A binder for the TonB C-terminal domain-containing protein from Cytophagales faces a mixed chemical problem. The site combines exposed nonpolar side chains with charged groups and backbone atoms that normally hydrogen-bond to water. Covering the greasy parts is favorable, but any polar group buried along with them needs a new partner.

The target sequence: MRRNRFLLVVYFCFMTTLCFGNEVVSDTLKNPKDHPNDIIFISVVDKWPEYIGGQKEMYKFISENVNQAVATKKGMVNLRFVIEKDGSIGDVEILRSLCPTCDEEAKRVIKLMPKWKPGQVNYRHVRCYYHMPIVFK

The starting design, a helical minibinder of 72 residues: MKKEEFLKKVKEYESEGLNYAARMAKQFIELYGDKSDDDYSDAIEWLYDVKRAYEEYAKKNGGDPAFFIKKQ

The predicted pose of the binder on its target:
Amino acid sequence: MRRNRFLLVVYFCFMTTLCFGNEVVSDTLKNPKDHPNDIIFISVVDKWPEYIGGQKEMYKFISENVNQAVATKKGMVNLRFVIEKDGSIGDVEILRSLCPTCDEEAKRVIKLMPKWKPGQVNYRHVRCYYHMPIVFK
Amino acid sequence: MKKEEFLKKVKEYESEGLNYAARMAKQFIELYGDKSDDDYSDAIEWLYDVKRAYEEYAKKNGGDPAFFIKKQ
């Protein structure tokens, strides 16, 4: 009686687990053991890197530390940074510039962040890209 | 862009396998944005920048860009 429902649940849980991870995995990024120094996109990790206190605290930190007065125009700086295996902030790269002073302020604020919880693949800490807009209003 | 158009675009990005970026865009608007049409447009432009960076990364690492951003 429950065996057919159990098999469907186990199959659905297996498929749901793949979808639950929100992962698109290539062969080159599937196993971090094969590529220990690679930087992994967040879309393929088992556990996302996480700011201590969650996303709401991250946005609060950004809003409290960004000096809006440096902006010569309204908009956003799109940047990408590395969250290292120990949770520290690594390289910060501008993907879309807004203004020179905006760009430098955005990088400064990201570098001020405390250590994050690092991303994980198969219970191992990995280097992970994180994409962040910094808004100048 | 109006909220309805933004949600439609986000759903399109989810179907392309950019679920993490789509989730971040929704959370950005909910927690940080003032809900103006400019905020919705900026969030979508950010998603485009993330998608482009993802595709460039996949190409450099020998991956199929469609595989990185598509989900069945």
């Amino acid at each position: 009686m429950r065996r057919n429902r159990f098999l469907l649940v186990v199959y659905f849980c297996f498929m749901t687990t793949l979808c639950f991870g929100n992962e698109v995995v290539s062969d080159t990024l599937k196993n971090p053991k094969d590529h220990p120094n690679d930087i992994i996109f967040i879309s393929v990790v088992d556990k996302w890197p996480e700011y201590i206190g969650g996303q709401k605290e991250m946005y609060k930190f950004i809003s409290e530390n960004v000096n809006q007065a440096v902006a010569t125009k309204k908009g956003m700086v799109n940047l990408r940074f590395v969250i290292e295996k120990d949770g520290s902030i690594g390289d910060v790269e501008i993907l879309r510039s807004l203004c020179p002073t905006c760009d430098e302020e955005a990088k400064r604020v990201i570098k001020l962040m405390p250590k994050w919880k690092p991303g994980q693949v198969n219970y191992r800490h990995v280097r992970c890209y994180y994409h962040m807009p910094i808004v100048f209003k | 862009m109006k909220k309805e158009e933004f949600l439609k675009k986000v759903k399109e990005y989810e179907s392309e396998g950019l679920n993490y970026a789509a989730r971040m865009a929704k959370q950005f608007i909910e927690l940080y944005g003032d809900k103006s049409d400019d905020d919705y447009s900026d969030a979508i432009e950010w998603l485009y920048d993330v998608k482009r960076a993802y595709e460039e990364y996949a190409k450099k690492n020998g991956g199929d860009p469609a595989f990185f951003i598509k989900k069945q």

All structures and binding changes described here are computational predictions, not experimental observations.

Initially, the binder's second helix lies against target Trp48, Tyr59 and Pro133, while its third runs past target Met76, Arg96, His131 and Phe41. Each variant carries mutations in the binder and is compared with the baseline, the best design so far.

The first variant is R23L/Y32F, in helix 2, where Arg23 rests on target Trp48 and Tyr32 on target Tyr59, Ser63 and Val135. The predicted effect is unfavorable for binding. Leu23 still meets the tryptophan, but the binder shifts and Phe32 trades its partners for target Lys137. The tyrosine hydroxyl may help seat the ring, although the paired mutations cannot be separated.

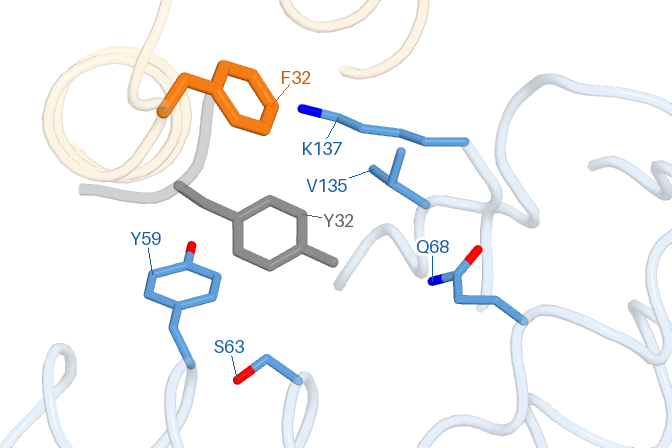
Y32F, with the old side chain in gray, the new one in orange, and target residues including Tyr59, Val135 and Lys137 in blue. Dashes in these pictures mark polar contacts in a single prediction; a bond that most other predictions lack is treated as absent in the text.

R23Y alone replaces the arginine lying on target Trp48. Basically, it pushes predicted binding nowhere. Tyr23 covers the same tryptophan, suggesting that this contact needs no positive charge. The starting design remains the baseline.

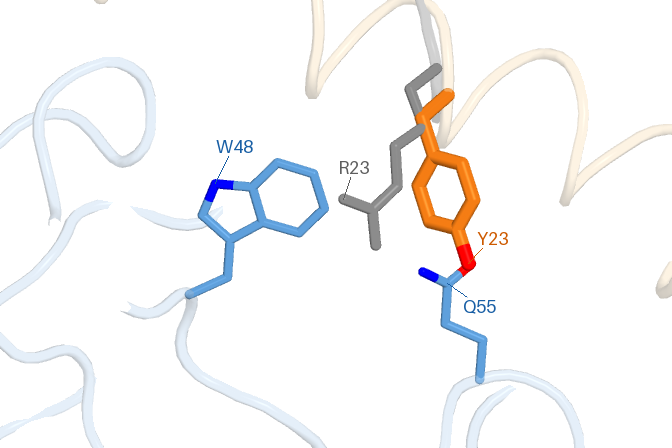
R23Y beside target Trp48 and Gln55.

In helix 3, E45L/Y54M replaces a glutamate salt-bridged to target Arg96 and a tyrosine touching target Phe41. Introduced into the baseline, it produces no net change in computed binding. Leu45 lies against target Met76 and Arg96, and Met54 keeps the phenylalanine contact. New packing may offset the lost ion pair.

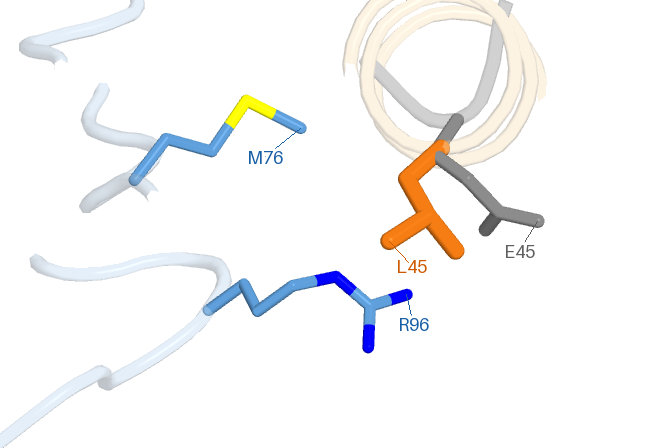
E45L with target Met76 and Arg96.

W46F shrinks a helix 3 ring that sits among target Met76, Asn78, His131 and Pro133. Set against the baseline, the variant is predicted to bind tighter. Phe46 exchanges target Met76 for Met132 and keeps the other partners, while binder Leu31 and Tyr32 reach target Gln55 and Ile62, respectively. The smaller ring probably lets the helices settle more snugly. W46F is carried forward.

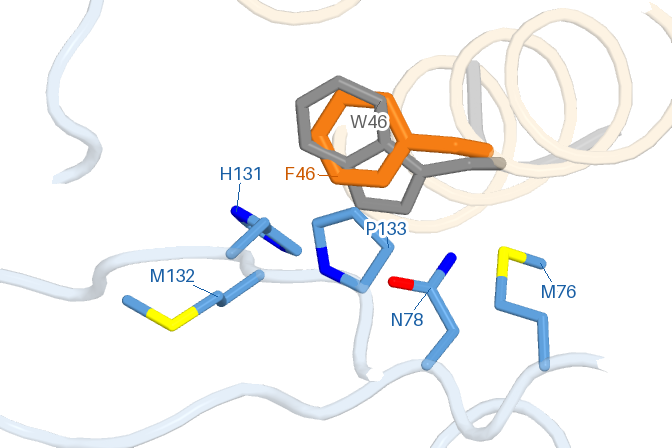
W46F among target Met76, Asn78, His131, Met132 and Pro133.

Next comes L31E/E45G/R52V/F67I. Leu31 contacts target Gln55, Lys56 and Tyr59, Glu45 leans on target Arg96, Arg52 grazes target Leu95, and Phe67 has no steady partner. When these mutations enter the baseline, modelled binding declines. Glu31, Gly45 and Ile67 only brush the target, and Val52 makes no lasting contact. Lost leucine packing and a helix loosened by glycine are both plausible causes.

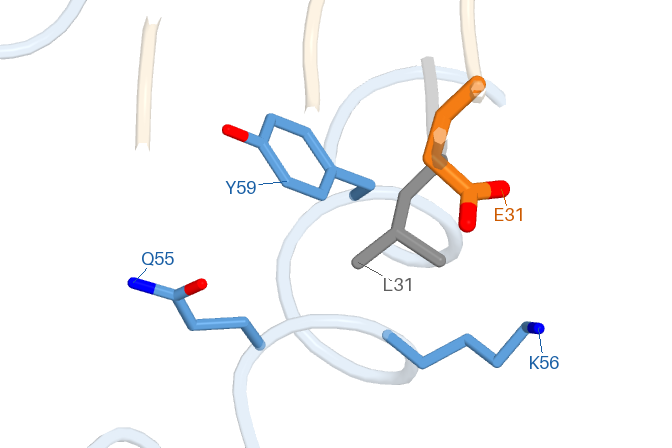
L31E near target Gln55, Lys56 and Tyr59.

A53D/Y57E puts two acids on helix 3. Ala53 lies at the fringe of target Phe41, Arg80, Leu95 and His131; Tyr57 touches target Phe41 and Tyr129 and hydrogen-bonds to the Ile39 backbone. The computed effect is favorable for binding. Both acids form salt bridges with target Arg80, and Asp53 also hydrogen-bonds to target His131. One helical turn apart, they seem well spaced to share the arginine. Both join the baseline.

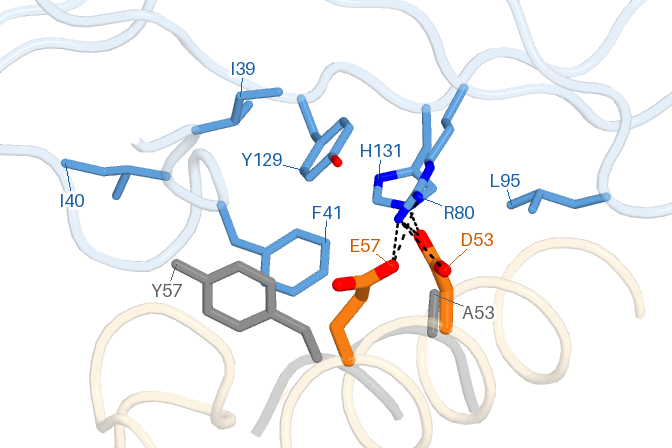
A53D/Y57E with target residues including Phe41, Arg80 and His131.

Y20L/A66M changes a helix 2 tyrosine lying on target Ile42, Ser43 and Trp48, and a helix 4 alanine with no stable contact. This pair pushes predicted binding downward. Leu20 keeps those partners and Met66 finds target Val44, but the binder shifts, and other helix 2 residues lose contacts with target Tyr130, Tyr59 and Lys56. Those losses may outweigh the gains.

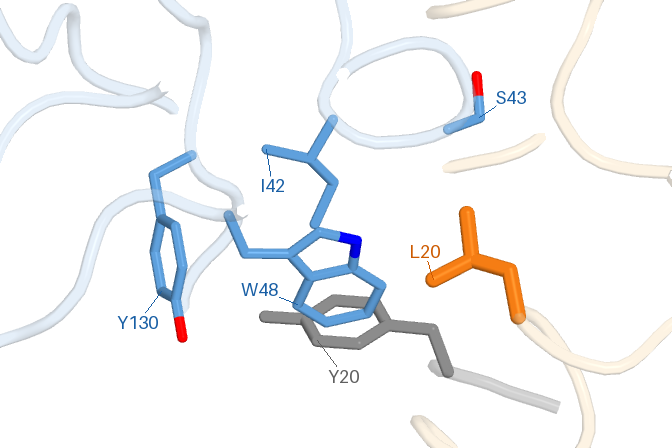
Y20L beside target Ile42, Ser43, Trp48 and Tyr130.

In S15K/M24Q/D42F/N61R, Met24 of helix 2 starts against target Tyr130 and Asp42 of helix 3 against target Met76, while Ser15 and Asn61 lack steady partners. Introduced into the baseline, the set produces a predicted gain in binding. Phe42 covers target Gly75, Met76 and Val135, a nonpolar patch likely to suit a ring better than an acid. Gln24 and Arg61 hydrogen-bond to the target backbone at His131 and Ile39, respectively, and Lys15 stays unengaged. All four are kept, with their individual shares unknown.

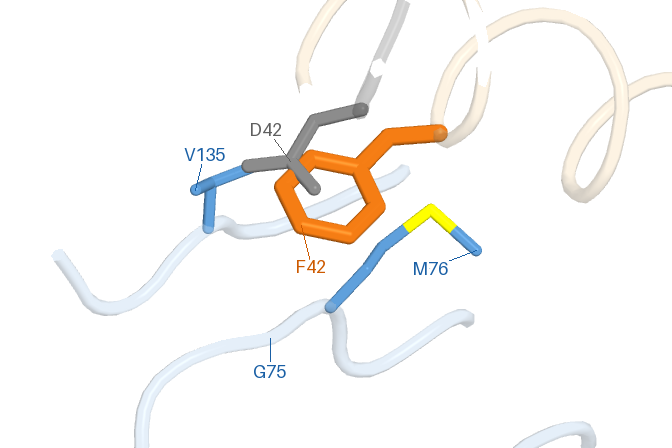
D42F with target Gly75, Met76 and Val135.

Y20F/Q27H/D34A/E57F alters several polar groups. Tyr20 now hydrogen-bonds to target Tyr130, Gln27 touches target Gln55, and loop residue Asp34 and Glu57 pair with target Lys137 and Arg80. Compared with the baseline, the variant is expected to bind more weakly. His27 gains a hydrogen bond to target Gln55 and both phenylalanines retain their packing, but the tyrosine's hydrogen bond and both salt bridges vanish, which may explain the decline.

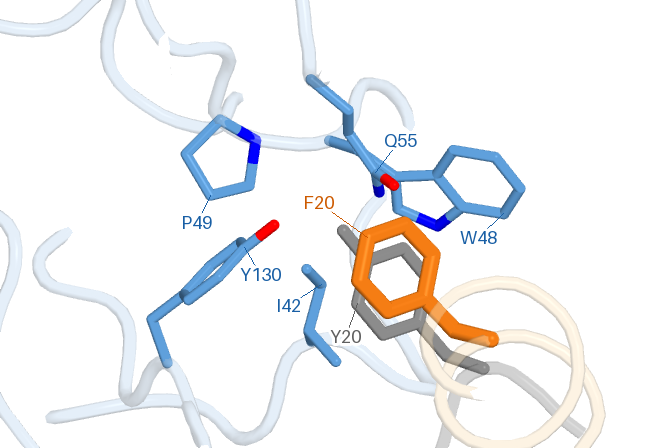
Y20F among target residues including Ile42, Trp48 and Tyr130.

D34E/Y54L/F67Y/K71N changes the aspartate paired with target Lys137, Tyr54 on target Phe41, Ser43 and His131, Phe67 on target Thr28 and Leu29, and the unengaged Lys71. When it is introduced, modelled binding holds steady. Glu34 scarcely reaches the lysine, Leu54 keeps only target Phe41, and Asn71 stays free. Tyr67 may compensate by touching target Val25, Leu29 and Val44 and making a backbone hydrogen bond to Ser43. The baseline is unchanged.

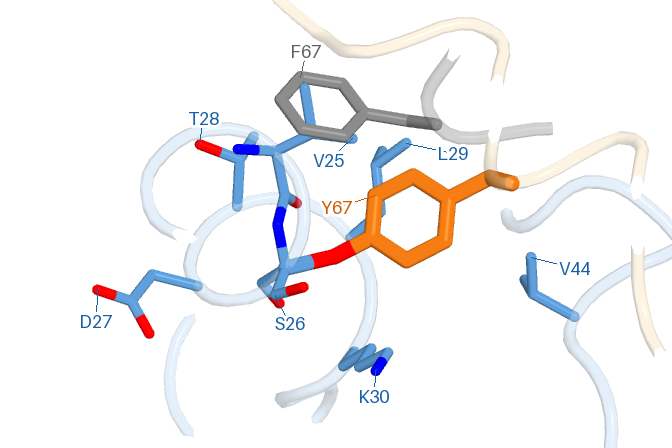
F67Y with target residues including Val25, Leu29 and Val44.

R23Y/F28M replaces the arginine on target Trp48 and a helix 2 ring spanning target Tyr59, Pro133 and Val135. The predicted effect is neutral for binding. Tyr23 turns to target Gln55, and Met28 retains only target Pro133. Position 28 apparently tolerates a flexible nonpolar side chain, but neither mutation is adopted.

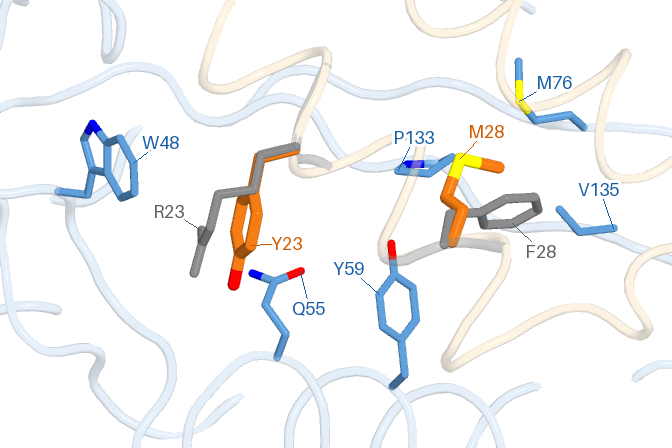
R23Y/F28M near target Trp48, Gln55, Tyr59 and Pro133.

D34G/E45R/D53A/E57Q replaces acids that form salt bridges: Asp34 with target Lys137, Glu45 with target Arg96, and Asp53 and Glu57 with target Arg80. In short, it pushes computed binding downward. Those bridges disappear, and Arg45 brings a positive charge close to target Arg96. Poorer charge matching is the likely reason.

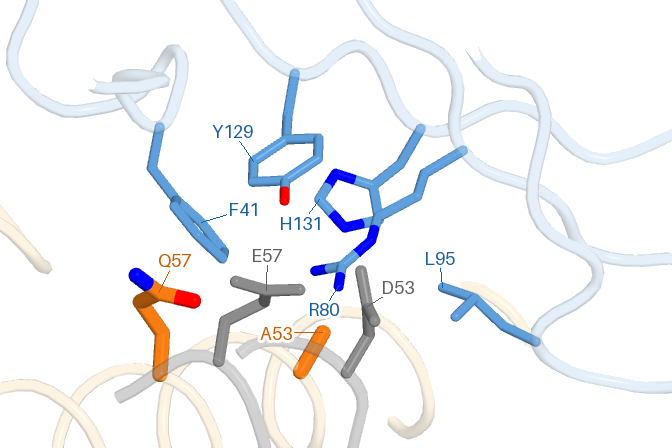
D53A/E57Q with target residues including Phe41, Arg80 and His131.

Y32F/G33S sits where helix 2 ends, with Tyr32 against target Tyr59, Ile62 and Val135, and Gly33 just reaching target Lys137. Introduced into the baseline, it produces a loss in predicted binding. The binder shifts, Phe32 again moves to target Lys137, and Ser33 has no steady partner. The repetition strengthens the case for the hydroxyl, though losing a flexible loop glycine could also matter.

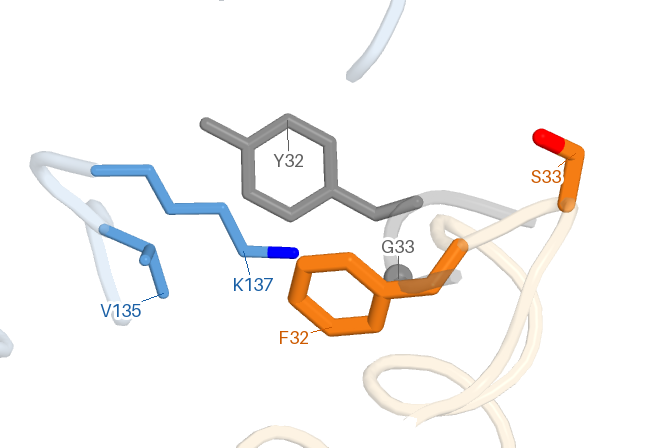
Y32F/G33S near target Val135 and Lys137, with the old binder laid onto the new pose.

F28I/F46D/D53N/A58M changes Phe28 and Phe46, which both touch target Pro133, along with Asp53, paired with target Arg80, and the unengaged Ala58. Against the baseline, the variant is predicted to bind far more weakly. No reliable arrangement of the complex emerges, so contacts cannot explain the result. One reasonable guess is that a carboxylate is costly to bury where Phe46 sat.

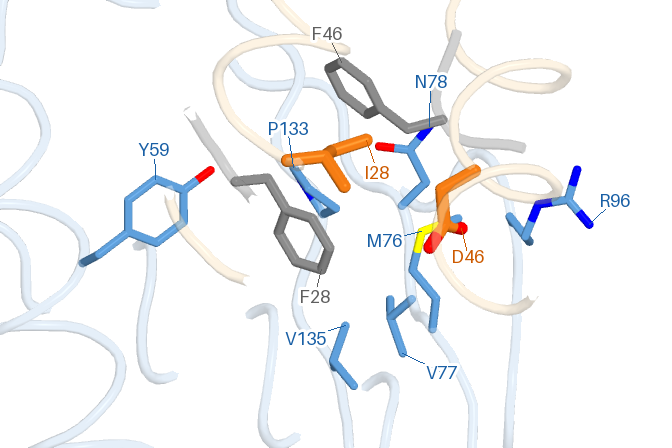
F28I/F46D near target Tyr59, Asn78 and Pro133, with the variant laid onto the earlier design's pose.

In F28Y/D49Q/V50T/R61P, Phe28 starts on target Tyr59, Pro133 and Val135, Asp49 bonds with target Asn78 and Arg96, Val50 touches target His131, and Arg61 bonds to the target's Ile39 backbone. When these mutations are introduced, computed binding declines. Tyr28 loses the proline contact and Thr50 keeps the histidine. Gln49 touches its partners without the hydrogen bond or salt bridge, and Pro61 disengages. The lost polar bonds may be responsible, as may proline's tendency to disrupt a helix.

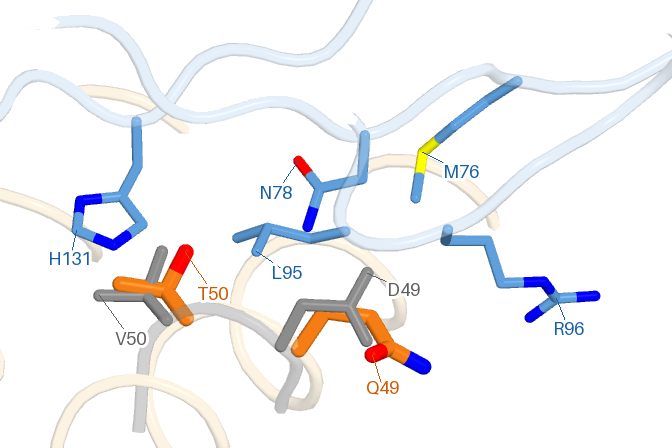
D49Q/V50T with target residues including Asn78, Arg96 and His131.

F28Y/F67Y adds hydroxyls to that same Phe28 and to Phe67, which lies on target Thr28 and Leu29. The modelled effect is neutral for binding, and the baseline stays. Tyr28 keeps target Tyr59 and Val135, while Tyr67 merely skims target Val44. This suggests that F28Y alone does not account for the previous variant's decline.

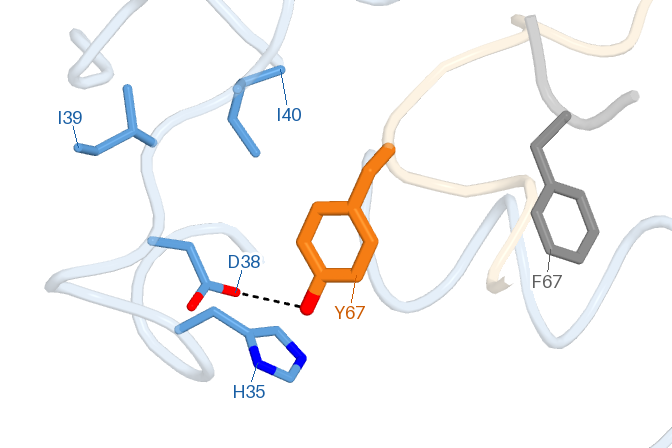
F67Y with target His35, Asp38, Ile39 and Ile40, the old binder laid onto the new pose.

Y20A/E56R/G63L/K71N removes the ring touching target Ile42, Trp48 and Tyr130, and changes three residues without steady contacts. Altogether, it pushes predicted binding upward. Ala20 fits against target Ser43 and Trp48, while binder Gln24 gains target Ile42 and Trp48, perhaps using the vacated space. Arg56 in helix 3 pairs with target Glu93 despite lying near target Arg80, loop residue Leu63 meets target Leu29, and Asn71 grazes target Ser43 and Val44. No mutation can be credited alone, and all are kept.

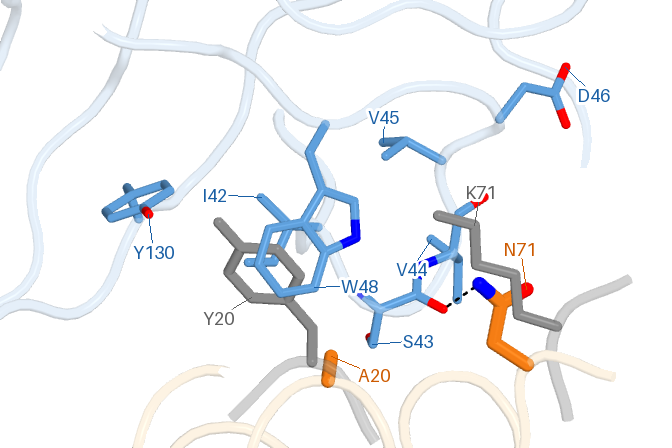
Y20A/K71N with target residues including Ser43, Val44 and Trp48.

This variant is the best overall and is predicted to bind far better than the starting design. It carries S15K/Y20A/M24Q/D42F/W46F/A53D/E56R/Y57E/N61R/G63L/K71N.

Its sequence: MKKEEFLKKVKEYEKEGLNAAARQAKQFIELYGDKSDDDYSFAIEFLYDVKRDYEREAKKRGLDPAFFIKNQ

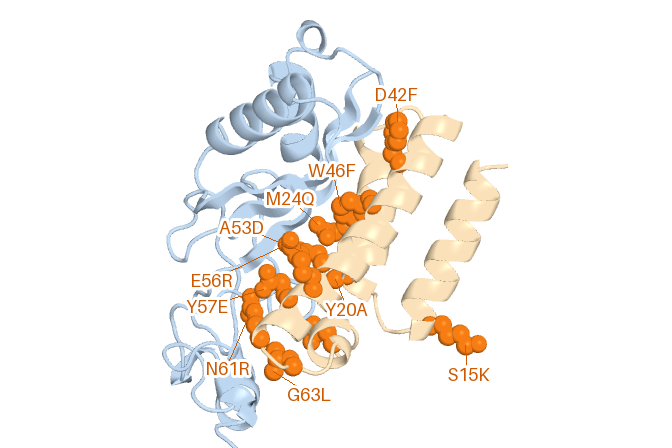
The final complex, with the target in pale blue, the binder in pale orange, and side chains that differ from the start as orange spheres.

The predictions favor a nonpolar center on binder helices 2 and 3. Phe46, against target His131, Met132 and Pro133, is the only improvement isolated by a single mutation. Around it, the favored designs place Phe42 over target Met76 and Val135, with Leu31 and Tyr32 against target Tyr59. Alongside runs an acidic stripe, with Asp49 facing target Arg96 and Asp53 and Glu57 facing target Arg80. Hydrogen bonds from Gln24 and Arg61 to the target backbone, and outer contacts from Arg56 and Leu63, also accompany predicted gains.

Binder positions 23, 28, 54 and 67 accept some substitutions, and position 20 can be small in a suitable setting. With the caution that the evidence comes from combined mutations, the predictions argue against acids at 31 or 46, neutralizing the acidic stripe, a positive charge at 45, removing the Tyr32 hydroxyl, and glycine or proline in helix 3.